# Mutating a minibinder against a DUF192 protein

The target was a DUF192 domain-containing protein from Anaerolineaceae.

Target sequence, possibly a single domain: MLVRVINHTHPYSPWITAKYCDRFFCRLKGLMFSSALDEKEGLLLVEAGDSRIGASIHMLFMRFDIGAVWINSSMKVVDQKLAHRWQSNLMPSAPAKYILEVHPSQLKNFHIGDEISFEPL

Starting minibinder: DFDDDIKKLAKAFFKLAKKIMKLGGSEEEKDKAIEELERRAKALAKKYGVEVDEVIEKFLKEYMKLQ

In silico complex, binder last:
Amino acid sequence: MLVRVINHTHPYSPWITAKYCDRFFCRLKGLMFSSALDEKEGLLLVEAGDSRIGASIHMLFMRFDIGAVWINSSMKVVDQKLAHRWQSNLMPSAPAKYILEVHPSQLKNFHIGDEISFEPL
Amino acid sequence: DFDDDIKKLAKAFFKLAKKIMKLGGSEEEKDKAIEELERRAKALAKKYGVEVDEVIEKFLKEYMKLQ
Repeated sequence: MLVRVINHTHPYSPWITAKYCDRFFCRLKGLMFSSALDEKEGLLLVEAGDSRIGASIHMLFMRFDIGAVWINSSMKVVDQKLAHRWQSNLMPSAPAKYILEVHPSQLKNFHIGDEISFEPL
Repeated sequence: DFDDDIKKLAKAFFKLAKKIMKLGGSEEEKDKAIEELERRAKALAKKYGVEVDEVIEKFLKEYMKLQ
């Protein structure tokens, strides 16, 4: 399933189409063995609820760096970081339910406190 | 058998990844490790007549047990 990522706080930001990834294997595999992300593509990892540990990610066996944007269950951005390929155990600074993995160039379009929504396509 | 081959693959790459990271692994070493893993996963898929995604799924499950 694909979703459109909408940043209501910065509505002129380029939109991103993300794969909705709420199943265990989908989250575990992530972008492993994938070609580089297009600037308008993403992967949305969906966890059971707000958690720092549950929202942690790994970059093992990745071919490229990504931007990681953490979003809580209230649909607010709580953290964003550049995730280097092969970086182990990257954790958000506050509890999150959603991890949006995007092209690194998109990080500048997400700030802590931004209001986000996911629209099914 | 297939399960044994998957476990061996996971152990081999866990050791390799630790070595690369311990030695300050170059981007070239990381790229080569990814290429080799993909090559070996495809080979196992062909050997046992399964999809590569099934091999990758089982590999990752075994790999995470080693953490």

No experiment stands behind the structures or binding outcomes described here; all are computed predictions.

## I34F/E57I

Benchmarked against the starting design, I34F/E57I ranked lower for predicted binding and was set aside. Binder I34, in helix 2, had packed against target F33, F61, R63 and W86, while E57, in helix 3, lay against target F25. The mutant could not be placed reliably on the target. An aromatic ring may have been too bulky for the enclosed position 34.

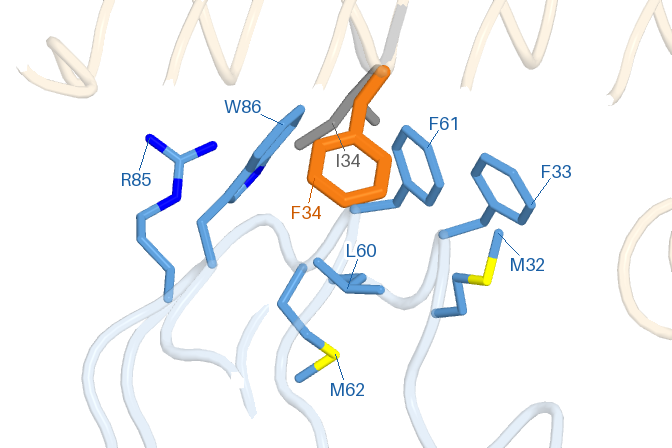
I34F laid onto the earlier pose near target F33, F61 and W86, with the old side chain gray, the new one orange and target residues blue. In every panel, a dashed line is a polar contact in that particular model; the text counts only contacts that most of the models share.

## K30F/K61M

Applied to the starting design, K30F/K61M was predicted to disfavor binding and was dropped. Binder K30, in helix 2, had rested on target W86, and K61, in helix 3, only grazed target L28. Lysine can lay its flexible hydrocarbon stem along an aromatic ring, a fit that phenylalanine may not have reproduced. Without a dependable model of the complex, the cause remained uncertain.

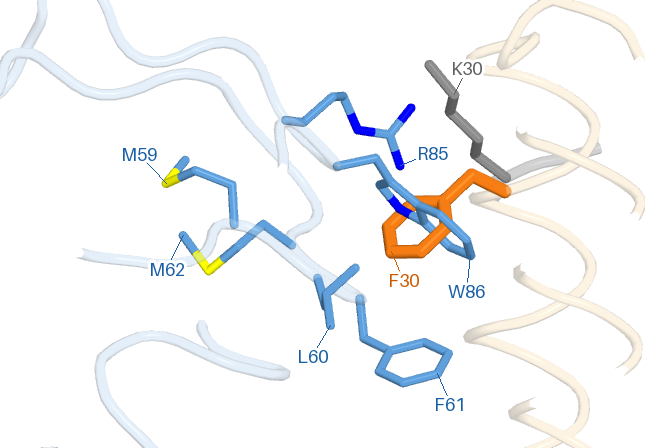
K30F laid onto the earlier pose near target F61, R85 and W86.

## K30A/I34R/L37F

On this prediction, K30A/I34R/L37F weakened binding, so the starting design stayed. No convincing bound structure emerged. The mutations shortened the binder side chain on target W86, put a charge in place of the central I34, and enlarged L37, which had packed against target F33 and F61. Any of these could have disturbed helix 2's largely nonpolar contact surface.

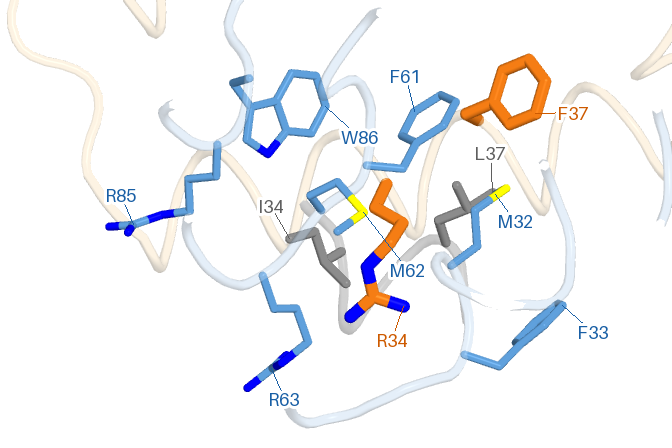
I34R and L37F with target F33, F61, R63 and W86.

## F13I/E57L

In comparison to the starting design, F13I/E57L showed about the same predicted affinity and was not adopted. Binder I13, in helix 1, retained the contact with target F61, and L57 retained that with target F25. Nearby, binder A17 met target W86 while I20 and M21 left it, and binder L60 lost target K29. Aliphatic side chains apparently sufficed at both mutated positions.

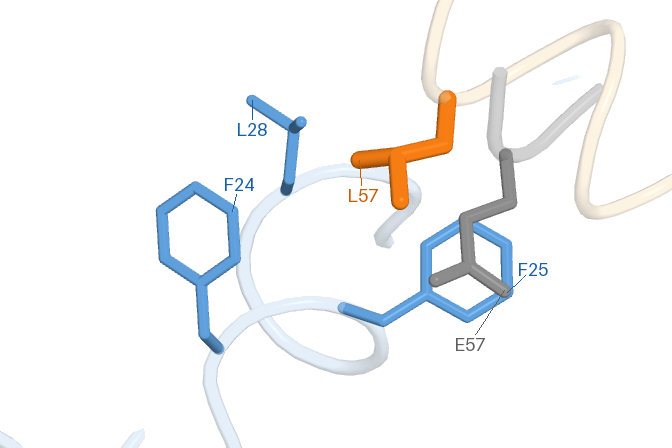
E57L with target F24, F25 and L28.

## D31E/E38I

With D31E/E38I, the binder likely ranked below the starting design in predicted binding, and neither mutation was kept. Both sites lay in helix 2: D31 had formed a salt bridge with target R85, while E38 had paired with target R63 and packed against F33. Lengthening one acid and removing the other may have upset these pairings, but the mutant gave no trustworthy complex to inspect.

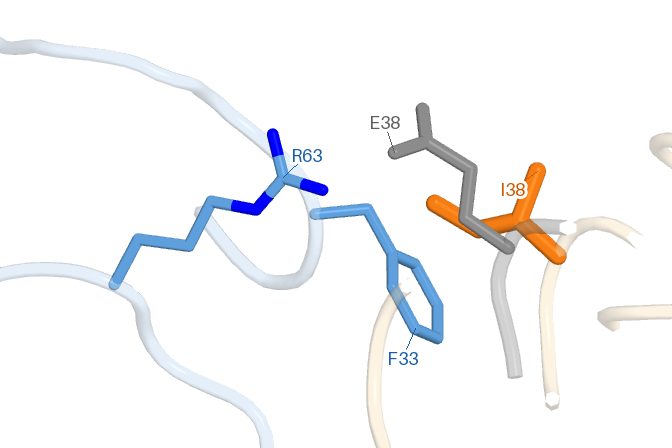
E38I with target F33 and R63.

## K30W/F59W

The predicted effect of K30W/F59W on binding was unfavorable, and the starting design remained. Binder K30 had contacted target W86, and F59, in helix 3, had contacted target F61. Two large indole rings may have crowded this aromatic patch, although the mutant's placement was too uncertain to show it.

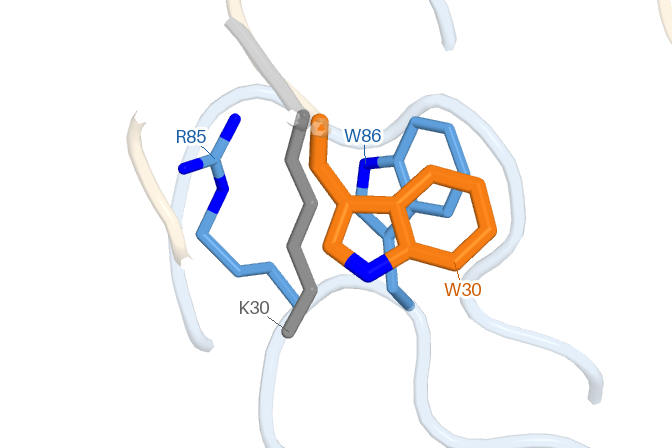
K30W laid onto the earlier pose beside target R85 and W86.

## L37M/E57N

Benchmarked against the starting design, L37M/E57N ranked about equally for predicted binding and was not retained. Methionine, flexible and similar in size to leucine, still reached target F33 and F61, and N57 still met target F25. Binder I56 gained target K29, while binder Y63 lost target F61 and M64 lost target L28. Position 57 again appeared not to need its charge.

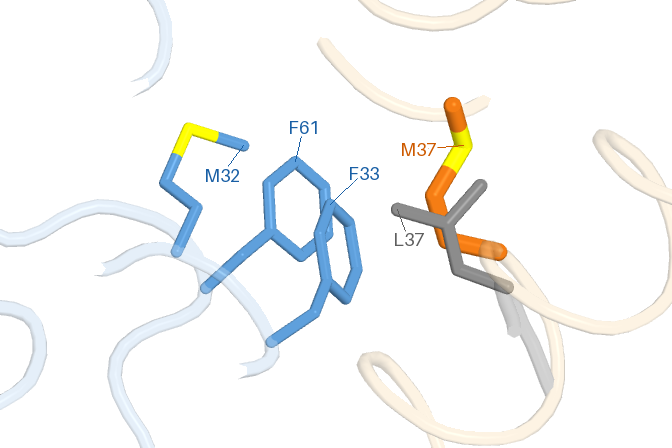
L37M with target M32, F33 and F61.

## A33I/E38L

Applied to the starting design, A33I/E38L was predicted to favor binding and became the best design so far. Binder I33, in helix 2, offered target W86 more nonpolar surface than alanine had. L38 kept the contact with target F33 but gave up the salt bridge to R63, and binder F13 lost target F61. Better coverage of the aromatic rings plausibly outweighed these losses, especially as binder E35 also paired with target R63.

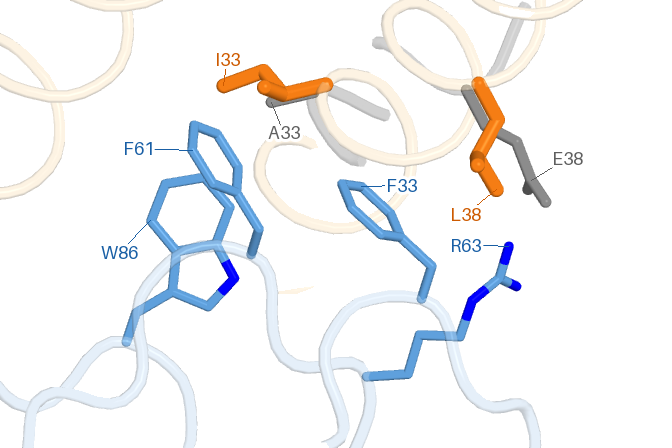
A33I and E38L with target F33, F61, R63 and W86.

## E35D/K61I

On this prediction, E35D/K61I made binding stronger than in the best design so far, and both mutations were carried forward. The shorter D35, in helix 2, preserved the salt bridge with target R63. Binder I61, like the lysine before it, only brushed target F24 and L28, while I56 gained target F25. A less flexible acid or a less polar edge may have helped.

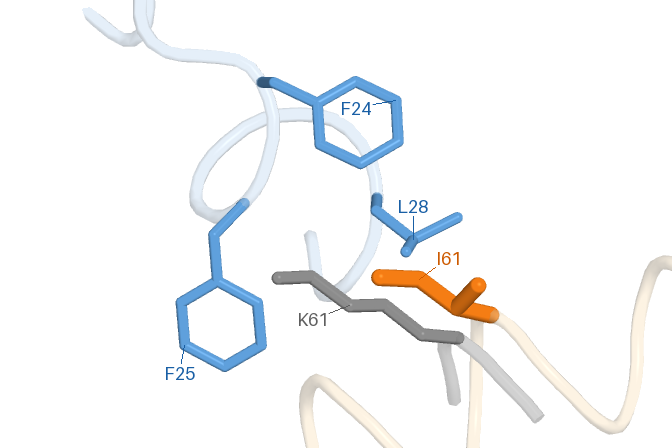
K61I with target F24, F25 and L28.

## I34L/L37S

In comparison to the best design so far, I34L/L37S showed a predicted loss of affinity and was discarded. Binder L34 kept all of isoleucine's partners, but S37 scarcely reached target F33 and F61, and L38 lost target F33. In helix 3, I56 traded target F25 for K29, and I61 picked up F25. Thinner packing around target F33 was a plausible cause.

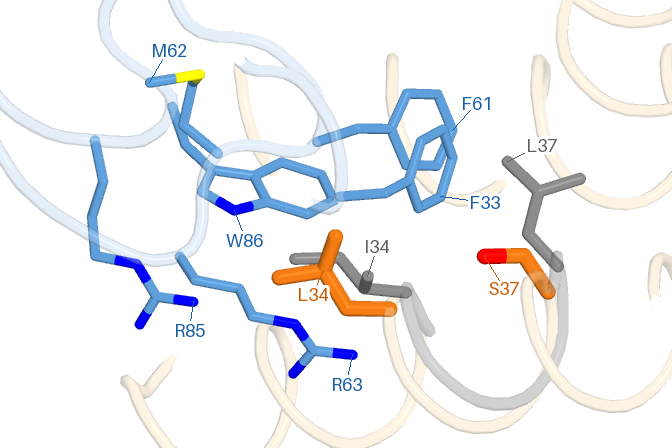
I34L and L37S with target F33, F61, R63 and W86.

## L37G/I56P

With L37G/I56P, the binder likely fell far below the best design so far in predicted binding, and the mutant was abandoned. Binder L37 had covered target F33 and F61, and I56 had covered target F25 and F33. Glycine removes a side chain and loosens a helix, while proline interrupts its backbone hydrogen bonds. Damage to helices 2 and 3 could explain why no reliable complex was obtained.

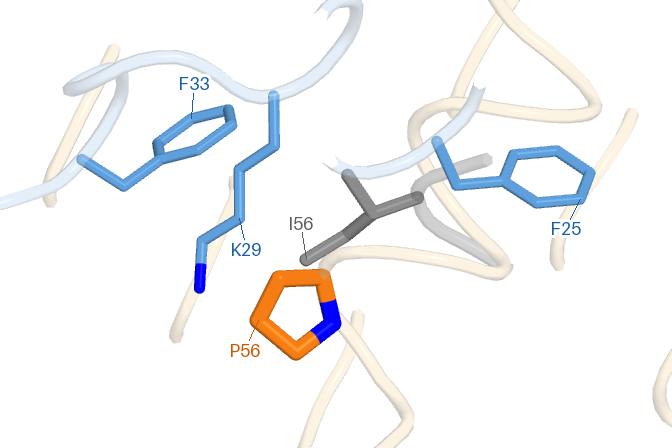
I56P with target F25, K29 and F33.

## F14Y/E27N/L37T

The predicted effect of F14Y/E27N/L37T on binding was favorable, making it the best design so far. Position 14, in helix 1, had no steady target contact before or after. N27, in helix 2, replaced a salt bridge to target R85 with a hydrogen bond, and T37 kept target F33 but released F61. Binder A17 and M21 gained target W86, and I56 shifted from target F25 to K29. The smaller threonine may have let helix 1 settle closer, though its role was not isolated.

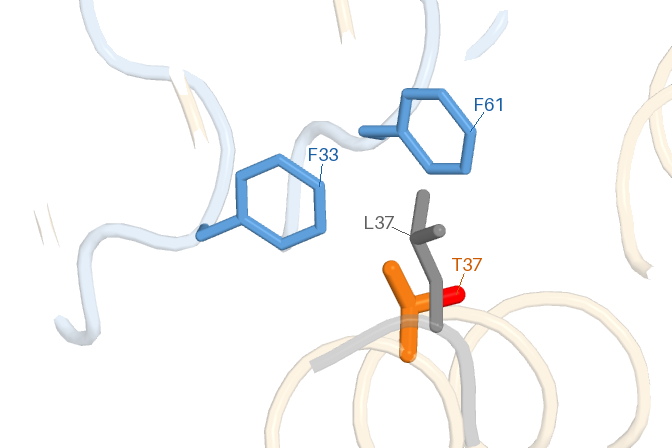
L37T with target F33 and F61.

## A17M/D35W

Benchmarked against the best design so far, A17M/D35W ranked far lower for predicted binding and was dropped. Binder A17 had sat against target W86, where a long methionine may not have fitted, and tryptophan could not replace D35's salt bridge with target R63. The modelled complex was too doubtful to separate these explanations.

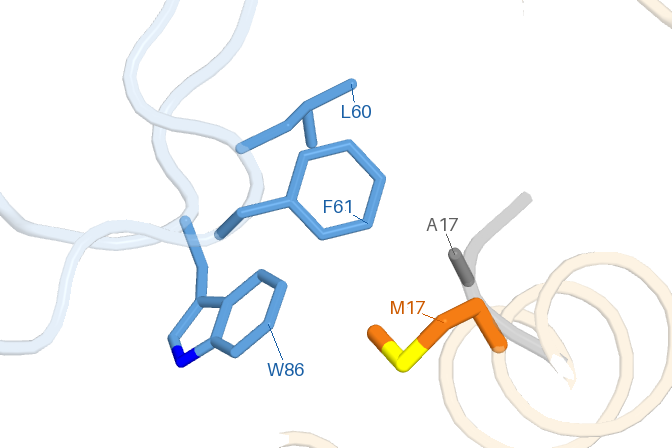
A17M with target L60, F61 and W86.

## A17V/M64R

Applied to the best design so far, A17V/M64R was predicted to favor binding and took its place. Binder V17 reached target F61 as well as W86, suggesting room for a compact branched side chain. Position 64, in helix 3, only skimmed target L28 as either residue. The gain came despite binder I20 losing target W86, M21 losing target S88 and I33 losing target F61.

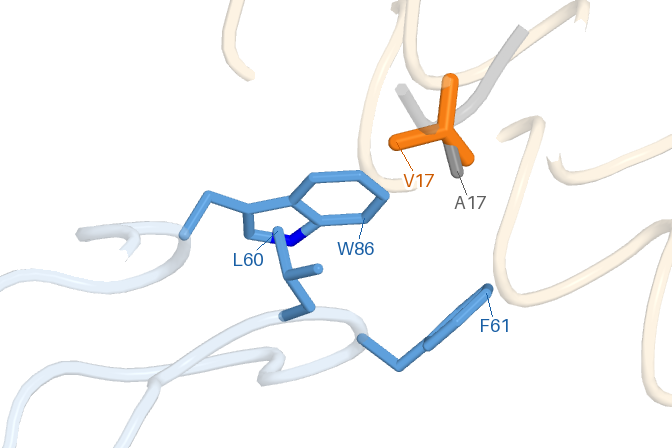
A17V with target L60, F61 and W86.

## V52Q/I61V

On this prediction, V52Q/I61V strengthened binding, and it became the best design so far. Position 52, in helix 3, made no lasting target contact as either residue. Binder V61 lightly touched target F25 in addition to F24 and L28. These marginal contacts did not explain the gain.

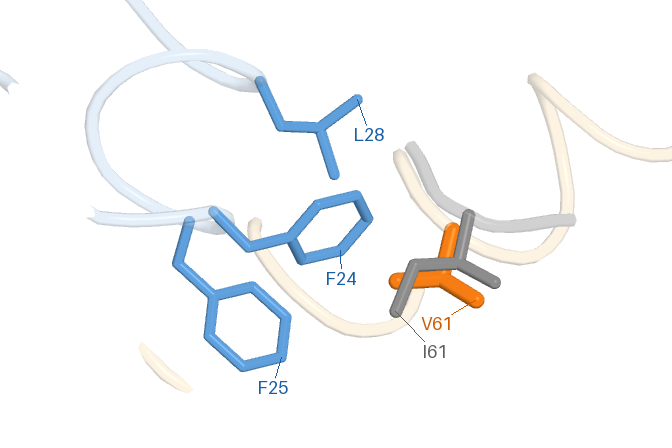
I61V with target F24, F25 and L28.

## D35V/L38I

In comparison to the best design so far, D35V/L38I showed a large predicted loss of affinity and was set aside. Binder V35 lost the salt bridge with target R63 and found no other partner. I38 still packed against target F33, but I34 lost target M62. With E38 already gone, removing this acid probably left target R63 uncompensated, although isoleucine's branching at 38 may also have contributed.

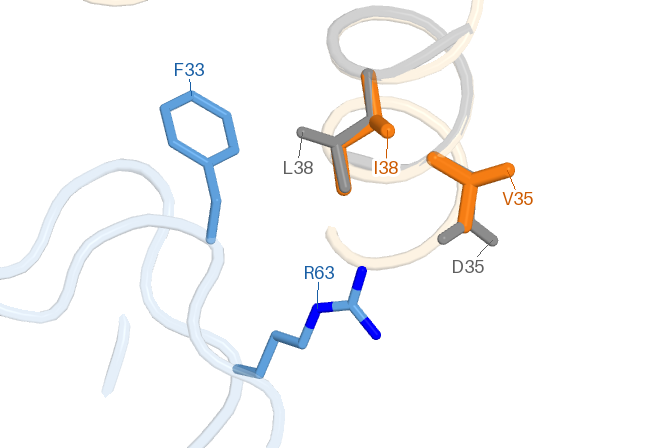
D35V and L38I with target F33 and R63.

## N27A/L60N

With N27A/L60N, the binder likely ranked far below the best design so far in predicted binding, and neither mutation was kept. Position 27 only grazed target R85, before and after. Binder L60, in helix 3, had nestled among target L28, K29, M32 and F33, whereas the polar N60 retained only L28. Binder D53 also lost its salt bridge with target K29, and M21 lost target L60. New contacts from binder I33 to target F61 and R64 to target L28 apparently could not replace the leucine's packing.

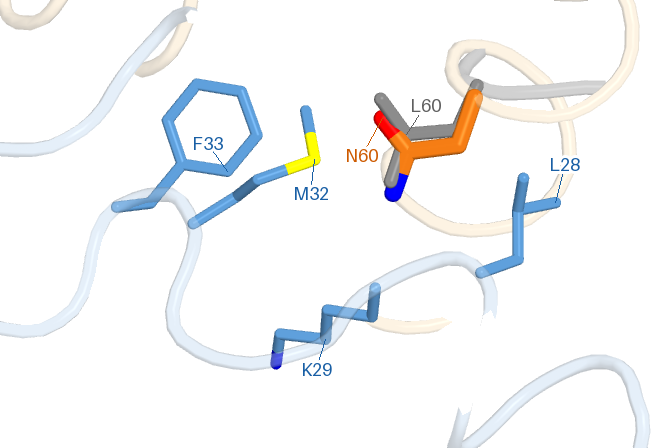
L60N with target L28, K29, M32 and F33.

## F13I/G24N

The predicted effect of F13I/G24N on binding was favorable, and both mutations were carried forward. Binder F13 no longer had a steady target contact, and I13 restored packing against target F61. Position 24, in a loop, stayed clear of the target, while binder N27 packed against target R85 and M21 lost target L60. F13I had been neutral alongside E57L, so the gain may have depended on the intervening mutations or on G24N.

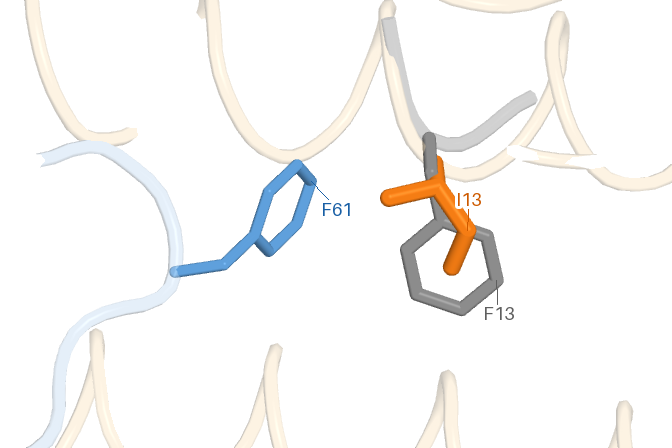
F13I with target F61.

## K30V/T37I

Benchmarked against the best design so far, K30V/T37I ranked far lower for predicted binding and was discarded. Binder V30 still met target W86, I37 added target F61 to its contact with F33, and binder L60 also gained target F61. The contacts did not account for the decline, although every earlier mutant lacking K30 had also fared worse.

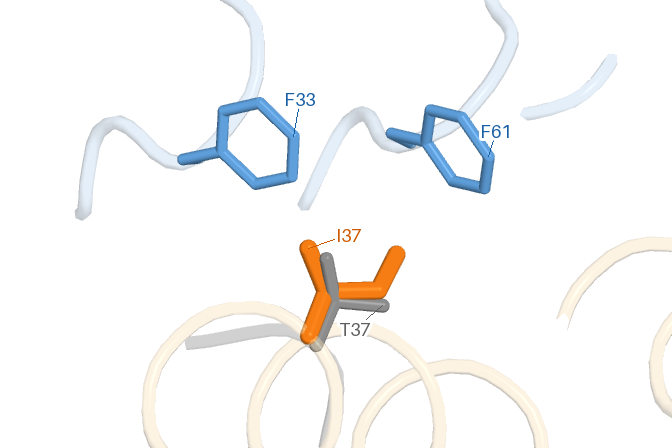
T37I with target F33 and F61.

## The final design

The best design overall carried F13I/F14Y/A17V/G24N/E27N/A33I/E35D/L37T/E38L/V52Q/K61V/M64R. It ranked far above the starting design for predicted binding, with a confidently modelled interface.

Final sequence: DFDDDIKKLAKAIYKLVKKIMKLNGSNEEKDKIIDETLRRAKALAKKYGVEQDEVIEKFLVEYRKLQ

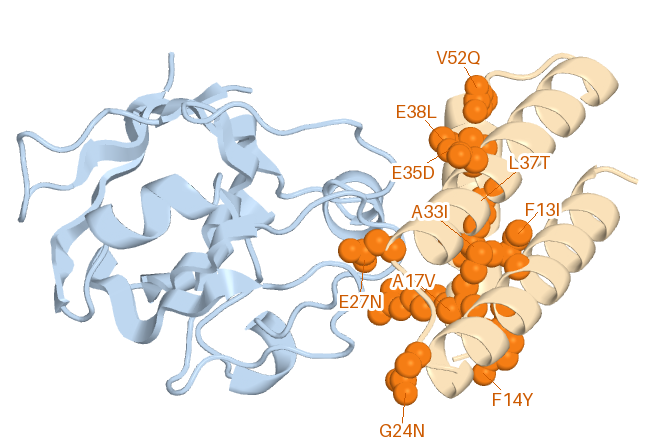
The final complex, with the target pale blue, the binder pale orange and side chains that differ from the start as orange spheres.

## What the target favors

The predictions favored compact nonpolar side chains against the target's aromatic loop residues F33, F61 and W86. Binder I34 touched all three, supported by I13 and V17 on F61, by V17, M21 and I33 on W86, and by T37 and L38 on F33. From helix 3, binder F59 and Y63 added aromatic packing on target F61, while I56 and L60 covered the patch around target K29 and F33.

They also favored acids opposite the target's basic residues: binder D31 with R85, D35 with R63, and D53 with K29. Binder position 57 tolerated leucine or asparagine, and position 27 did not appear to need a charge.

The predictions argued against replacing binder K30 or I34, removing the acid at 35, making 60 polar, shrinking 37 to serine or glycine, and adding large rings or a proline to the contact helices. Because mutations always came in groups, these preferences were inferences, and additional contacts alone did not ensure better predicted binding.